A histidine set among greasy side chains was the most distinctive feature of the site chosen on OBP6, an odorant-binding protein from the hoverfly *Episyrphus balteatus*. Around it, target helices formed a largely hydrophobic surface, with acidic residues towards the edges. The binder was a minibinder of three helices.

Target sequence, OBP6: MKKYTIVFFVVLINTLSNAATVPDRDALLKFVRAAIDDCYEDDAKTIKVEATGAAFESLITSDPNPPRATKCMRFCVMKSHNLYNEDNTLNIKQVQELFKHVYPEIMDETKLNIVGETTEQCVSHSATVEDRCEKSHDIAMCMITKLAQRGIDIKQI

Starting binder sequence: LLFLILFLLSAYKKILERNGGHMSKEEHEEPFQKMVQVARSVNISEQARQRAISVARKAVDEAQ

Predicted starting complex, target first:
Amino acid sequence: MKKYTIVFFVVLINTLSNAATVPDRDALLKFVRAAIDDCYEDDAKTIKVEATGAAFESLITSDPNPPRATKCMRFCVMKSHNLYNEDNTLNIKQVQELFKHVYPEIMDETKLNIVGETTEQCVSHSATVEDRCEKSHDIAMCMITKLAQRGIDIKQI
Amino acid sequence: LLFLILFLLSAYKKILERNGGHMSKEEHEEPFQKMVQVARSVNISEQARQRAISVARKAVDEAQ
């Protein structure tokens, strides 16, 4: 019965390969919590953000209609990387440095200037949004759309 | 991808701060492998995944 043994090994190998690609949920949640364990919706730190795996996935996939927690997590992680000044205004130079750091083979001087100009446009577009979580989300969606229109597709790269 | 990288770097910075910035070569490997696990666990392109891992490796190398 050699053919039964061979089929069994093939099924087992495929099962192990699939299991190896399954997300480690506990490790993901623990790591996500470490990244934003001091994240609040407000400057007065009265409403702590619940950093769930689902909120994290919405942020990573650039969900246009994410939960509130995702919008606040975006602000918190940006603030921790000095993308926001102490007064919660966006630091356009730091945004440009981030794009240069993450996409060094793509970002020449022309594209970095486009990033800067687009950041100014999106900040102006979201000027009437007072809530920092909602504002950071609005700016991010604006950036994705306007950069793509100018040949910089950050959802793809 | 951009925010995946920001999250990875934030988590790494917090681990580094908790150790006072004094981690051996072997002590850096555990958080690096956790960053790789996170990158493998999200539904992104292989190109984006490799970019995230490359940025994470660079951050670990610069901290040593």
């Amino acid at each position: 019965m050699k053919k039964y043994t061979i089929v069994f090994f093939v099924v087992l190998i495929n099962t192990l390969s699939n299991a190896a690609t399954v997300p480690d949920r506990d490790a993901l949640l623990k790591f996500v919590r470490a990244a934003i364990d001091d994240c609040y919706e407000d400057d007065a730190k009265t409403i702590k953000v619940e950093a769930t795996g689902a909120a994290f996935e919405s942020l990573i996939t650039s969900d246009p209609n994410p939960p509130r927690a995702t919008k606040c997590m975006r602000f918190c992680v940006m603030k921790s990387h000095n993308l926001y000044n102490e007064d919660n205004t966006l630091n356009i130079k730091q945004v440009q440095e981030l794009f240069k750091h993450v996409y060094p083979e793509i970002m020449d001087e022309t594209k970095l200037n486009i990033v800067g100009e687009t950041t100014e446009q999106c900040v102006s577009h979201s000027a009437t949004v007072e809530d920092r979580c909602e504002k950071s989300h609005d700016i991010a969606m604006c950036m994705i759309t306007k950069l793509a229109q100018r040949g910089i597709d950050i959802k793809q790269i | 991808l951009l925010f995946l990288i920001l999250f990875l770097l934030s988590a790494y910075k917090k681990i580094l701060e908790r150790n006072g910035g004094h981690m051996s070569k072997e002590e850096h490997e555990e958080p690096f492998q956790k960053m790789v696990q996170v990158a493998r666990s999200v539904n992104i392109s292989e190109q984006a995944r490799q970019r995230a891992i490359s940025v994470a490796r660079k951050a670990v190398d610069e901290a040593q």

No binding measurements stood behind this work: the structures and the outcomes alike were computed.

The histidine was the target's His81. In the starting model, binder Leu6 lay against it, along with target Val77 and Leu98, and the backbone of Leu6 hydrogen-bonded to it. Binder Ser10 made another hydrogen bond to His81. Helix 1 supplied most of the greasy contact, with Phe7 reaching target Phe56, Leu59 and Met73. Helix 2 covered target Phe31 and Leu28. On helix 3, binder Arg51 formed a salt bridge with target Glu105, while on helix 1 binder Lys14 formed one with target Asp37.

Each mutant below was compared with the parent sequence, meaning the best design at that point.

### Mutant 1: L9V

The change fell on helix 1 of the binder, where Leu9 only grazed target His81. It swapped one greasy side chain for a smaller one. The mutant was predicted to weaken binding, and the parent sequence was kept. In the model, Val9 sat firmly against His81 and binder Leu1 gained target Val102, but the whole binder had shifted. These contacts did not explain the loss.

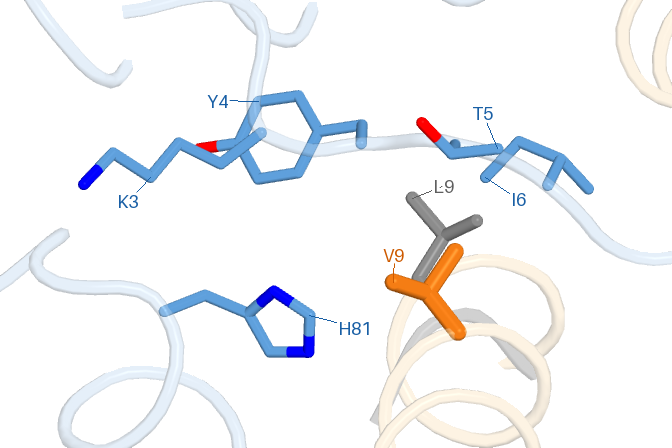
Close-up of L9V, with the old side chain in gray, the new one in orange, and target residues including His81 and Tyr4 in blue. Each close-up shows one of several predicted models, with close polar atoms joined by dashes; the discussion ignores those that don't recur across predictions.

### Mutant 2: L4K + K14M + R18Q

All three changes were on helix 1. Leu4 had rested on target Ile60. Lys14 had touched target Ala34 and Ala35 and paired with Asp37, and Arg18 had no lasting contact. The predicted effect was strongly negative, so none of the changes was carried forward. The model gave no reliable placement, leaving no new contacts to read. One plausible reason was charge: the set put a lysine beside a greasy isoleucine and removed the lysine that had faced an aspartate. The shares of the three changes could not be separated.

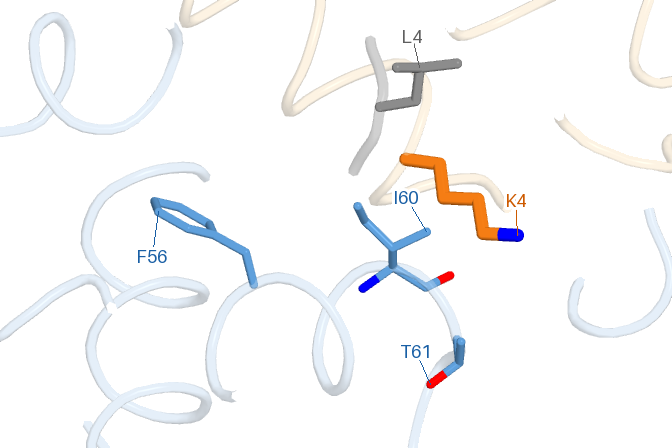
Close-up of L4K, with target Phe56, Ile60 and Thr61 drawn.

### Mutant 3: L4I + R51N + K58E

Leu4 again started against target Ile60. On helix 3, Arg51 bridged to target Glu105, lay along Val102 and Tyr103, and hydrogen-bonded through its side chain to the backbone of Val102. Lys58 rested on target His101. Together the changes were predicted to impair binding, and the parent sequence stayed as it was. Again the model offered no trustworthy arrangement. Asparagine carries no charge to pair with Glu105, which may have contributed, but no single change could be blamed.

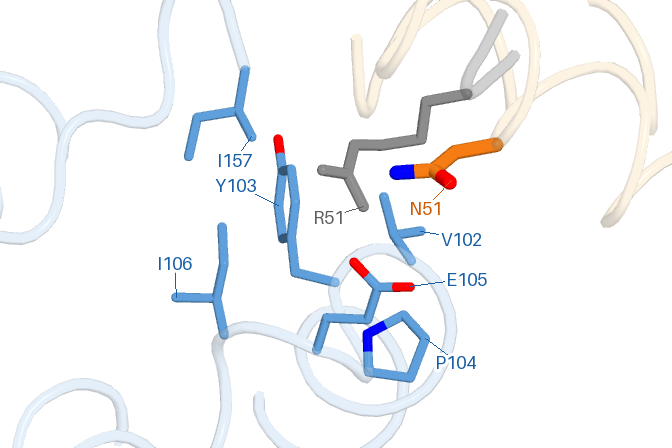
Close-up of R51N, with target residues including Val102, Tyr103, Glu105 and Ile157 drawn.

### Mutant 4: M23L + P31T + R40K

Met23 sat in a loop, and Pro31 and Arg40 on helix 2. None of them held a lasting contact with the target. This mutant was predicted to improve binding, and all three changes were carried into the new parent sequence. The new residues made no lasting contact either, and Arg51 lost its hydrogen bond to the backbone of target Val102. The contacts therefore left the gain unexplained, and it belonged to the set as a whole.

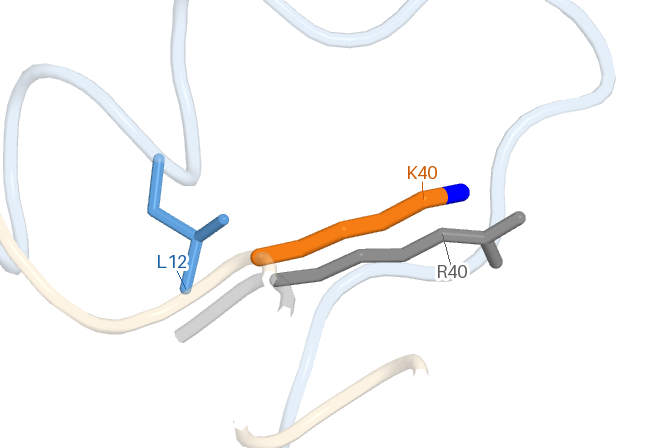
Close-up of R40K, with target Leu12 drawn.

### Mutant 5: H28N

His28, on helix 2, stood clear of the target. Changing it to asparagine was predicted to leave binding essentially unchanged, and the parent sequence kept its histidine. Asn28 stood clear as well. With no contact made or lost, a neutral result was unsurprising.

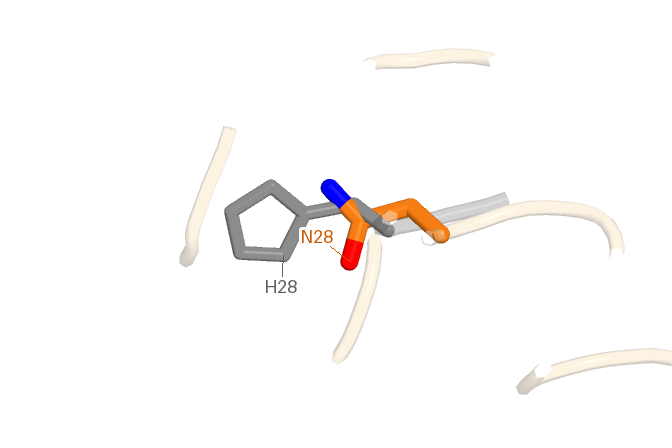
Close-up of H28N, where no target residue is close enough to be drawn.

### Mutant 6: L6E + V42S

Leu6 lay against target Val77, His81 and Leu98, with its backbone hydrogen-bonded to His81. Val42, in the loop after helix 2, covered target Ile60. The two changes together were predicted to diminish binding severely, and neither was kept. No dependable pose emerged. Both replaced a greasy side chain with a polar one, and glutamate also brought a charge to a mostly hydrophobic spot, which probably counted against the pair.

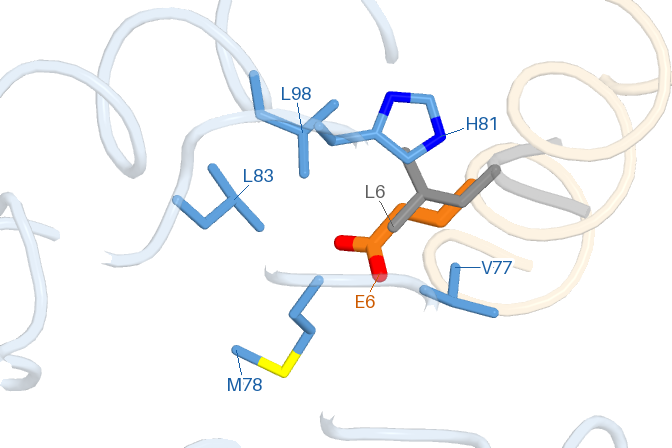
Close-up of L6E, with target residues including Val77, His81 and Leu98 drawn.

### Mutant 7: N43Y

Asn43, in the same loop, brushed target Gln156. Tyrosine offered a much larger, aromatic side chain. The predicted effect was neither positive nor negative to any clear degree, and the parent sequence was retained. Tyr43 lightly met target Glu57 instead of Gln156. One glancing contact had replaced another, which fitted the flat outcome.

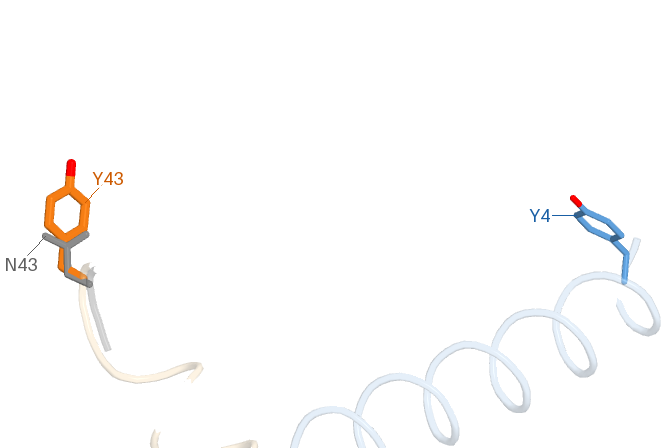
Close-up of N43Y, with target Tyr4 drawn.

### Mutant 8: Q37S

Gln37 sat on helix 2 without a lasting target contact in this parent sequence. Shortening it to serine was predicted to make no real difference to binding, and glutamine stayed. Ser37 gained no lasting contact. At this stage, the side chain seemed to contribute little directly.

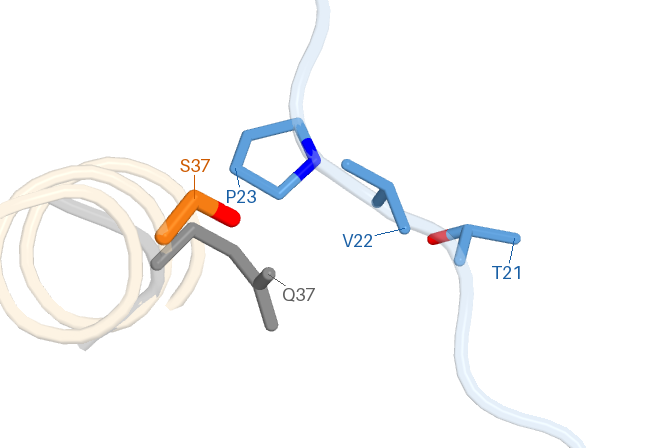
Close-up of Q37S, with target Thr21, Val22 and Pro23 drawn.

### Mutant 9: S10I + A11G + A48L

On helix 1, Ser10 touched target Ala35 and hydrogen-bonded to Ser80 and His81, while Ala11 sat against Phe31 and Ala35. On helix 3, Ala48 skimmed Gln156. Binding was predicted to stay about level, and the parent sequence was unchanged. Ile10 kept Ala35 and Ser80 but lost the hydrogen bonds, and Gly11 only skirted its old neighbors. Leu48 reached target Ile157, whose backbone also took up a hydrogen bond with the Arg51 side chain. Lys34 let go of Phe31. New greasy contact may have offset lost polar contact, though the set hid each change's share.

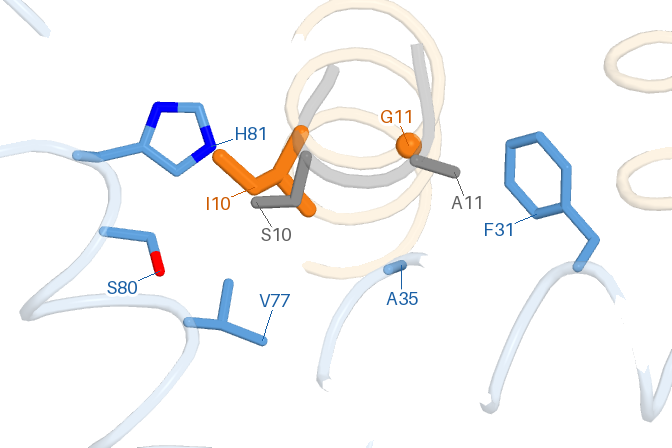
Close-up of S10I and A11G, with target Phe31, Ala35, Val77, Ser80 and His81 drawn.

### Mutant 10: I5N + A11E

Ile5 lay on target Val102, and Ala11 on Phe31 and Ala35. The pair was predicted to weaken binding, and neither change was adopted. Asn5 still met Val102, but Glu11 kept only Phe31. The side chain of binder Lys14 gained hydrogen bonds to the backbones of target Ala34 and Ala35, while Lys34 lost Phe31. Polar side chains facing valine and phenylalanine were a likely handicap, shared between the two changes.

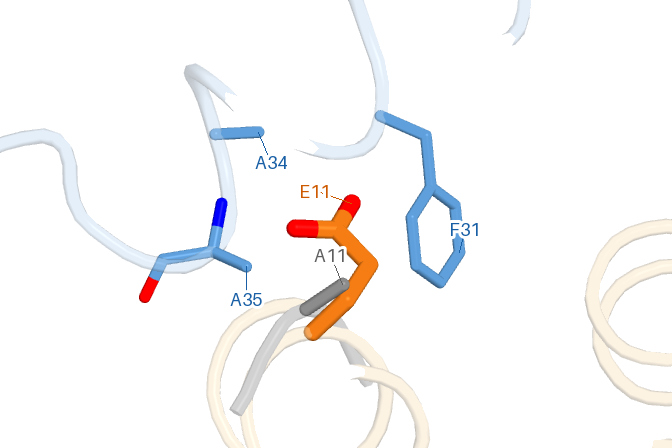
Close-up of A11E, with target Phe31, Ala34 and Ala35 drawn.

### Mutant 11: V42F

Val42 rested on target Ile60. This time the loop position received a larger greasy residue, on its own. No meaningful change in binding was predicted, so valine remained. Phe42 spread over target Phe56, Glu57 and Ile60, and the Arg51 side chain regained its hydrogen bond to the backbone of Val102. Leu6, however, lost Val77. The added contact may have been balanced by that loss.

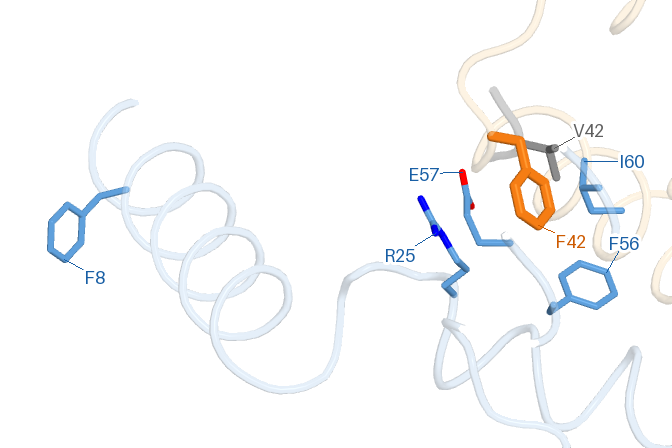
Close-up of V42F, with target residues including Phe56, Glu57 and Ile60 drawn.

### Mutant 12: L6V

Leu6 still sat against target Val77, His81 and Leu98. Valine kept the greasy character but was smaller. The change was predicted to impair binding, and leucine stayed in the parent sequence. Val6 held the same neighbors and the same backbone hydrogen bond to His81. Elsewhere, Phe7 lost Ile36, Leu59 and Met73, while Arg18 gained Ala34. The smaller side chain probably filled the site less well.

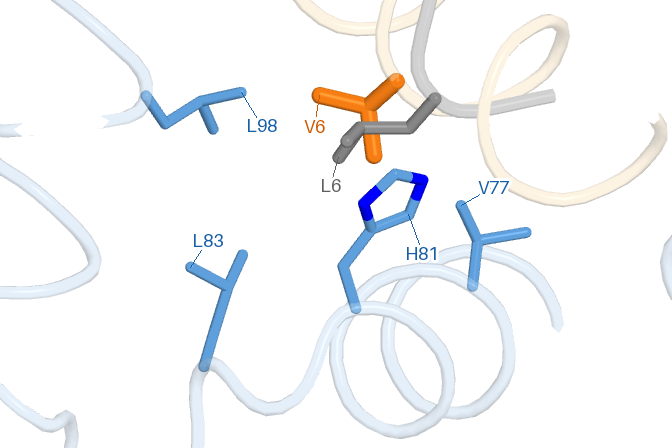
Close-up of L6V, with target Val77, His81, Leu83 and Leu98 drawn.

### Mutant 13: T31A + K34A + A56F

Lys34, on helix 2, lay over target Phe31. Thr31 on the same helix and Ala56 on helix 3 had no lasting contacts. The combined effect was predicted to be negative, and the parent sequence stood. None of the new residues held the target, the binder shifted, Lys58 gained His101, and Ile5 lost Val102. Alanine at position 34 was probably too short to cover Phe31, but the other changes could not be excluded.

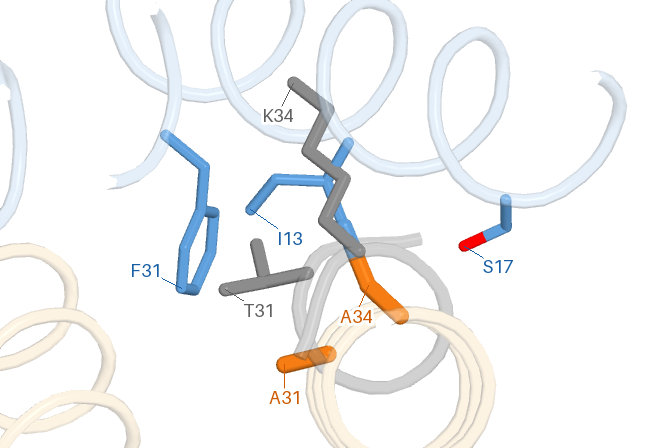
Close-up of K34A and T31A, with target Ile13, Ser17 and Phe31 drawn.

### Mutant 14: S41E + A56L

Ser41, on helix 2, brushed target Leu28. Ala56, on helix 3, again had no lasting contact. The pair was predicted to strengthen binding, and both changes joined the parent sequence. Glu41 settled against Leu28, although its negative charge came close to that of target Asp24. Leu56 stayed away from the target. The longer side chain at position 41 may have helped through Leu28, but the pair was never separated.

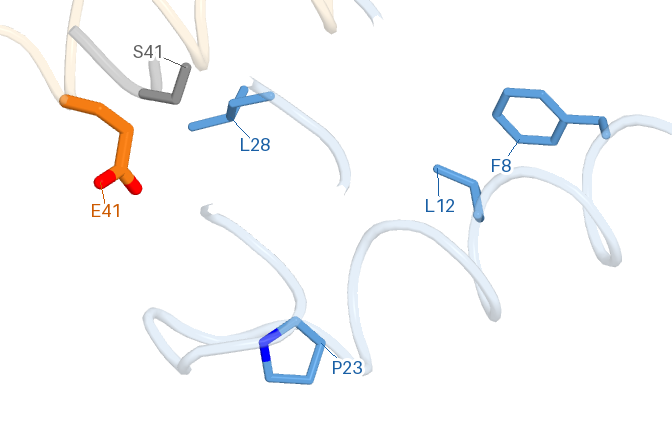
Close-up of S41E, with target Phe8, Leu12, Pro23 and Leu28 drawn.

### Mutant 15: K34L

Lys34 was back over target Phe31, and here it was changed alone. Leucine removed the charge and kept a greasy side chain. The mutant was predicted to boost binding, and K34L entered the parent sequence. Leu34 covered Ala27, Leu28 and Phe31. Phe7 lost Ile36, Leu59 and Met73, the same losses seen with L6V, so those losses alone did not foretell a poorer design. A greasy side chain on a greasy patch was the likeliest reason for the gain.

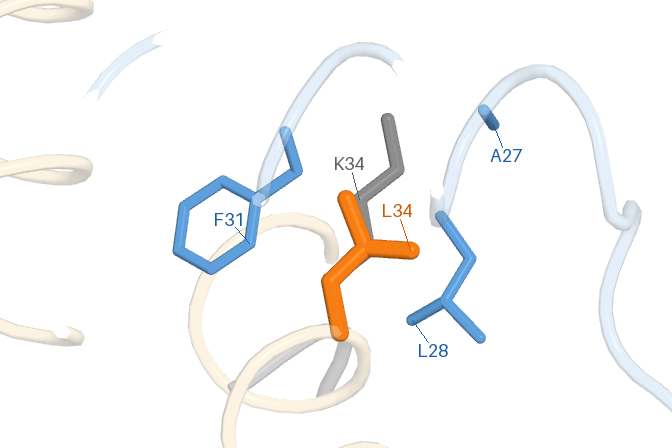
Close-up of K34L, with target Ala27, Leu28 and Phe31 drawn.

### Mutant 16: L9S + Q37V + V55L

In this parent sequence, Leu9 lay on target His81, Gln37 on Pro23 and Leu28, and Val55, on helix 3, on His101. The trio was predicted to weaken binding severely, and all three changes were dropped. Ser9 merely grazed His81, Val37 met only the edge of Asp24, and Leu55 moved to Val102. Leu34 lost Ala27 and Leu28, and Phe3 lost Val77. Leu1, Leu2 and Phe7 picked up Val102, Tyr103 and Ile36 respectively. Smaller side chains at positions 9 and 37 may have given up useful contact, but the blame remained shared.

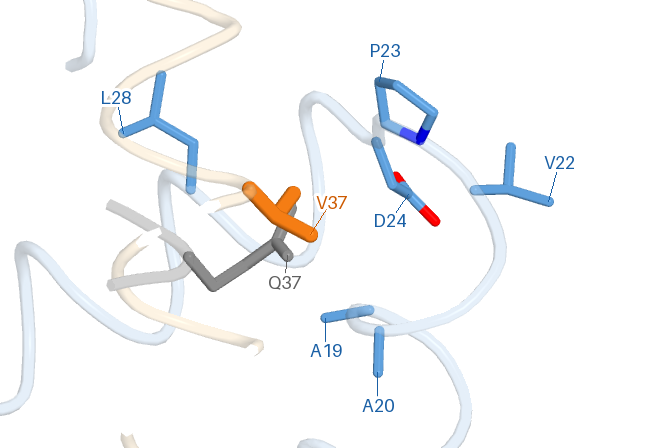
Close-up of Q37V, with target residues including Pro23, Asp24 and Leu28 drawn.

### Mutant 17: L4I + F7I

Leu4 rested on target Ile60, and Phe7 on Val32, Ala35 and Phe56. Both changes stayed greasy. Their joint effect was predicted to be negative, and the parent sequence was kept. Ile4 moved to Leu59, and Ile7 touched Val32, Leu59 and Val77. Leu2, Phe3 and Leu8 gained Tyr103, Met73 and Phe31, but Phe3 lost Met78, Leu6 lost Val77, and the Lys13 side chain lost its hydrogen bond to the backbone of Ser80. Isoleucine lacks the aromatic ring that had met Phe56, a possible reason.

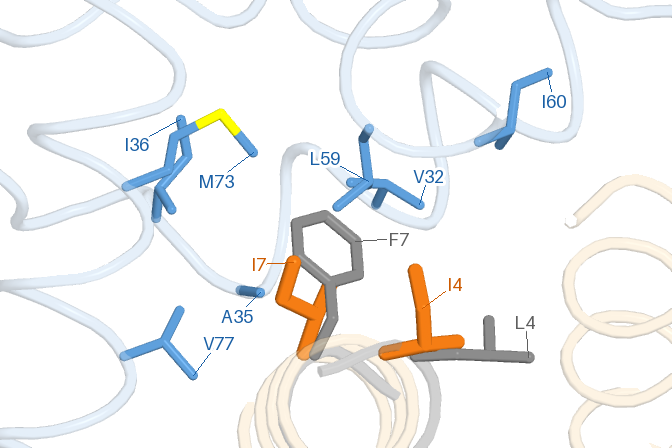
Close-up of F7I and L4I, with target residues including Val32, Ala35, Ile60 and Val77 drawn.

### Mutant 18: V55A

Val55 lay against target His101, and this time it was changed alone. Alanine was predicted to diminish binding greatly, so valine was retained. Ala55 scarcely reached His101. Phe7 gained Ile36, Leu59 and Met73, but Leu34 and Gln37 both lost Leu28. The smaller side chain probably left the His101 contact too thin, and the gains around Phe7 did not make up for it.

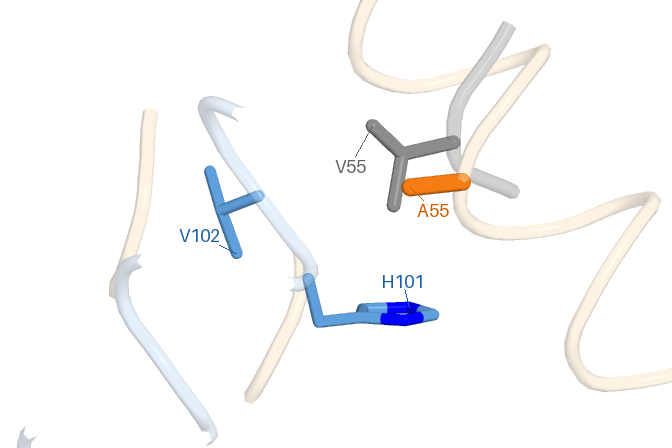
Close-up of V55A, with target His101 and Val102 drawn.

### The final design

The best design was the parent sequence that included K34L. It carried M23L, P31T, K34L, R40K, S41E and A56L, and it was predicted to bind far more strongly than the starting design.

Final binder sequence: LLFLILFLLSAYKKILERNGGHLSKEEHEETFQLMVQVAKEVNISEQARQRAISVLRKAVDEAQ

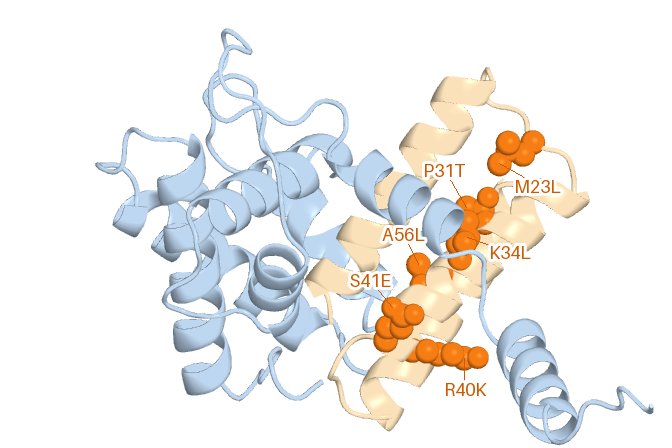
The whole final complex, with the target in pale blue, the binder in pale orange, and the side chains that differ from the start as orange spheres.

### What OBP6 wanted from a binder

The predictions favored a greasy helix 1 with well-sized side chains. Leucine at position 6, against target Val77, His81 and Leu98, had the clearest support there: valine alone was worse, and glutamate appeared in a much poorer pair. Leucine at position 9 was also favored over valine, although the contacts did not say why. Leu4 and Phe7 looked worth keeping, but their changes were tested only in combination.

On helix 2, leucine at position 34 suited target Ala27, Leu28 and Phe31 better than lysine. On helix 3, valine at position 55 suited His101, and trimming it to alanine was costly. Leucine there was tried only within a losing set.

Charge seemed to belong at the rim. In the final model, binder Arg18 paired with target Asp37 and Arg51 with Glu105, though neither arginine was tested alone. Positions 28 and 43 tolerated the single changes tried, as did position 42 when given phenylalanine. Gln37 tolerated serine in an earlier parent sequence, before it had gained target contacts.

The predictions advised against trimming positions 6 and 55. They also advised against placing polar or charged side chains on the greasy face of helix 1, a lesson drawn from combined changes and so held with less certainty. The gains from M23L + P31T + R40K and from S41E + A56L are best treated as belonging to each set, not to any one residue.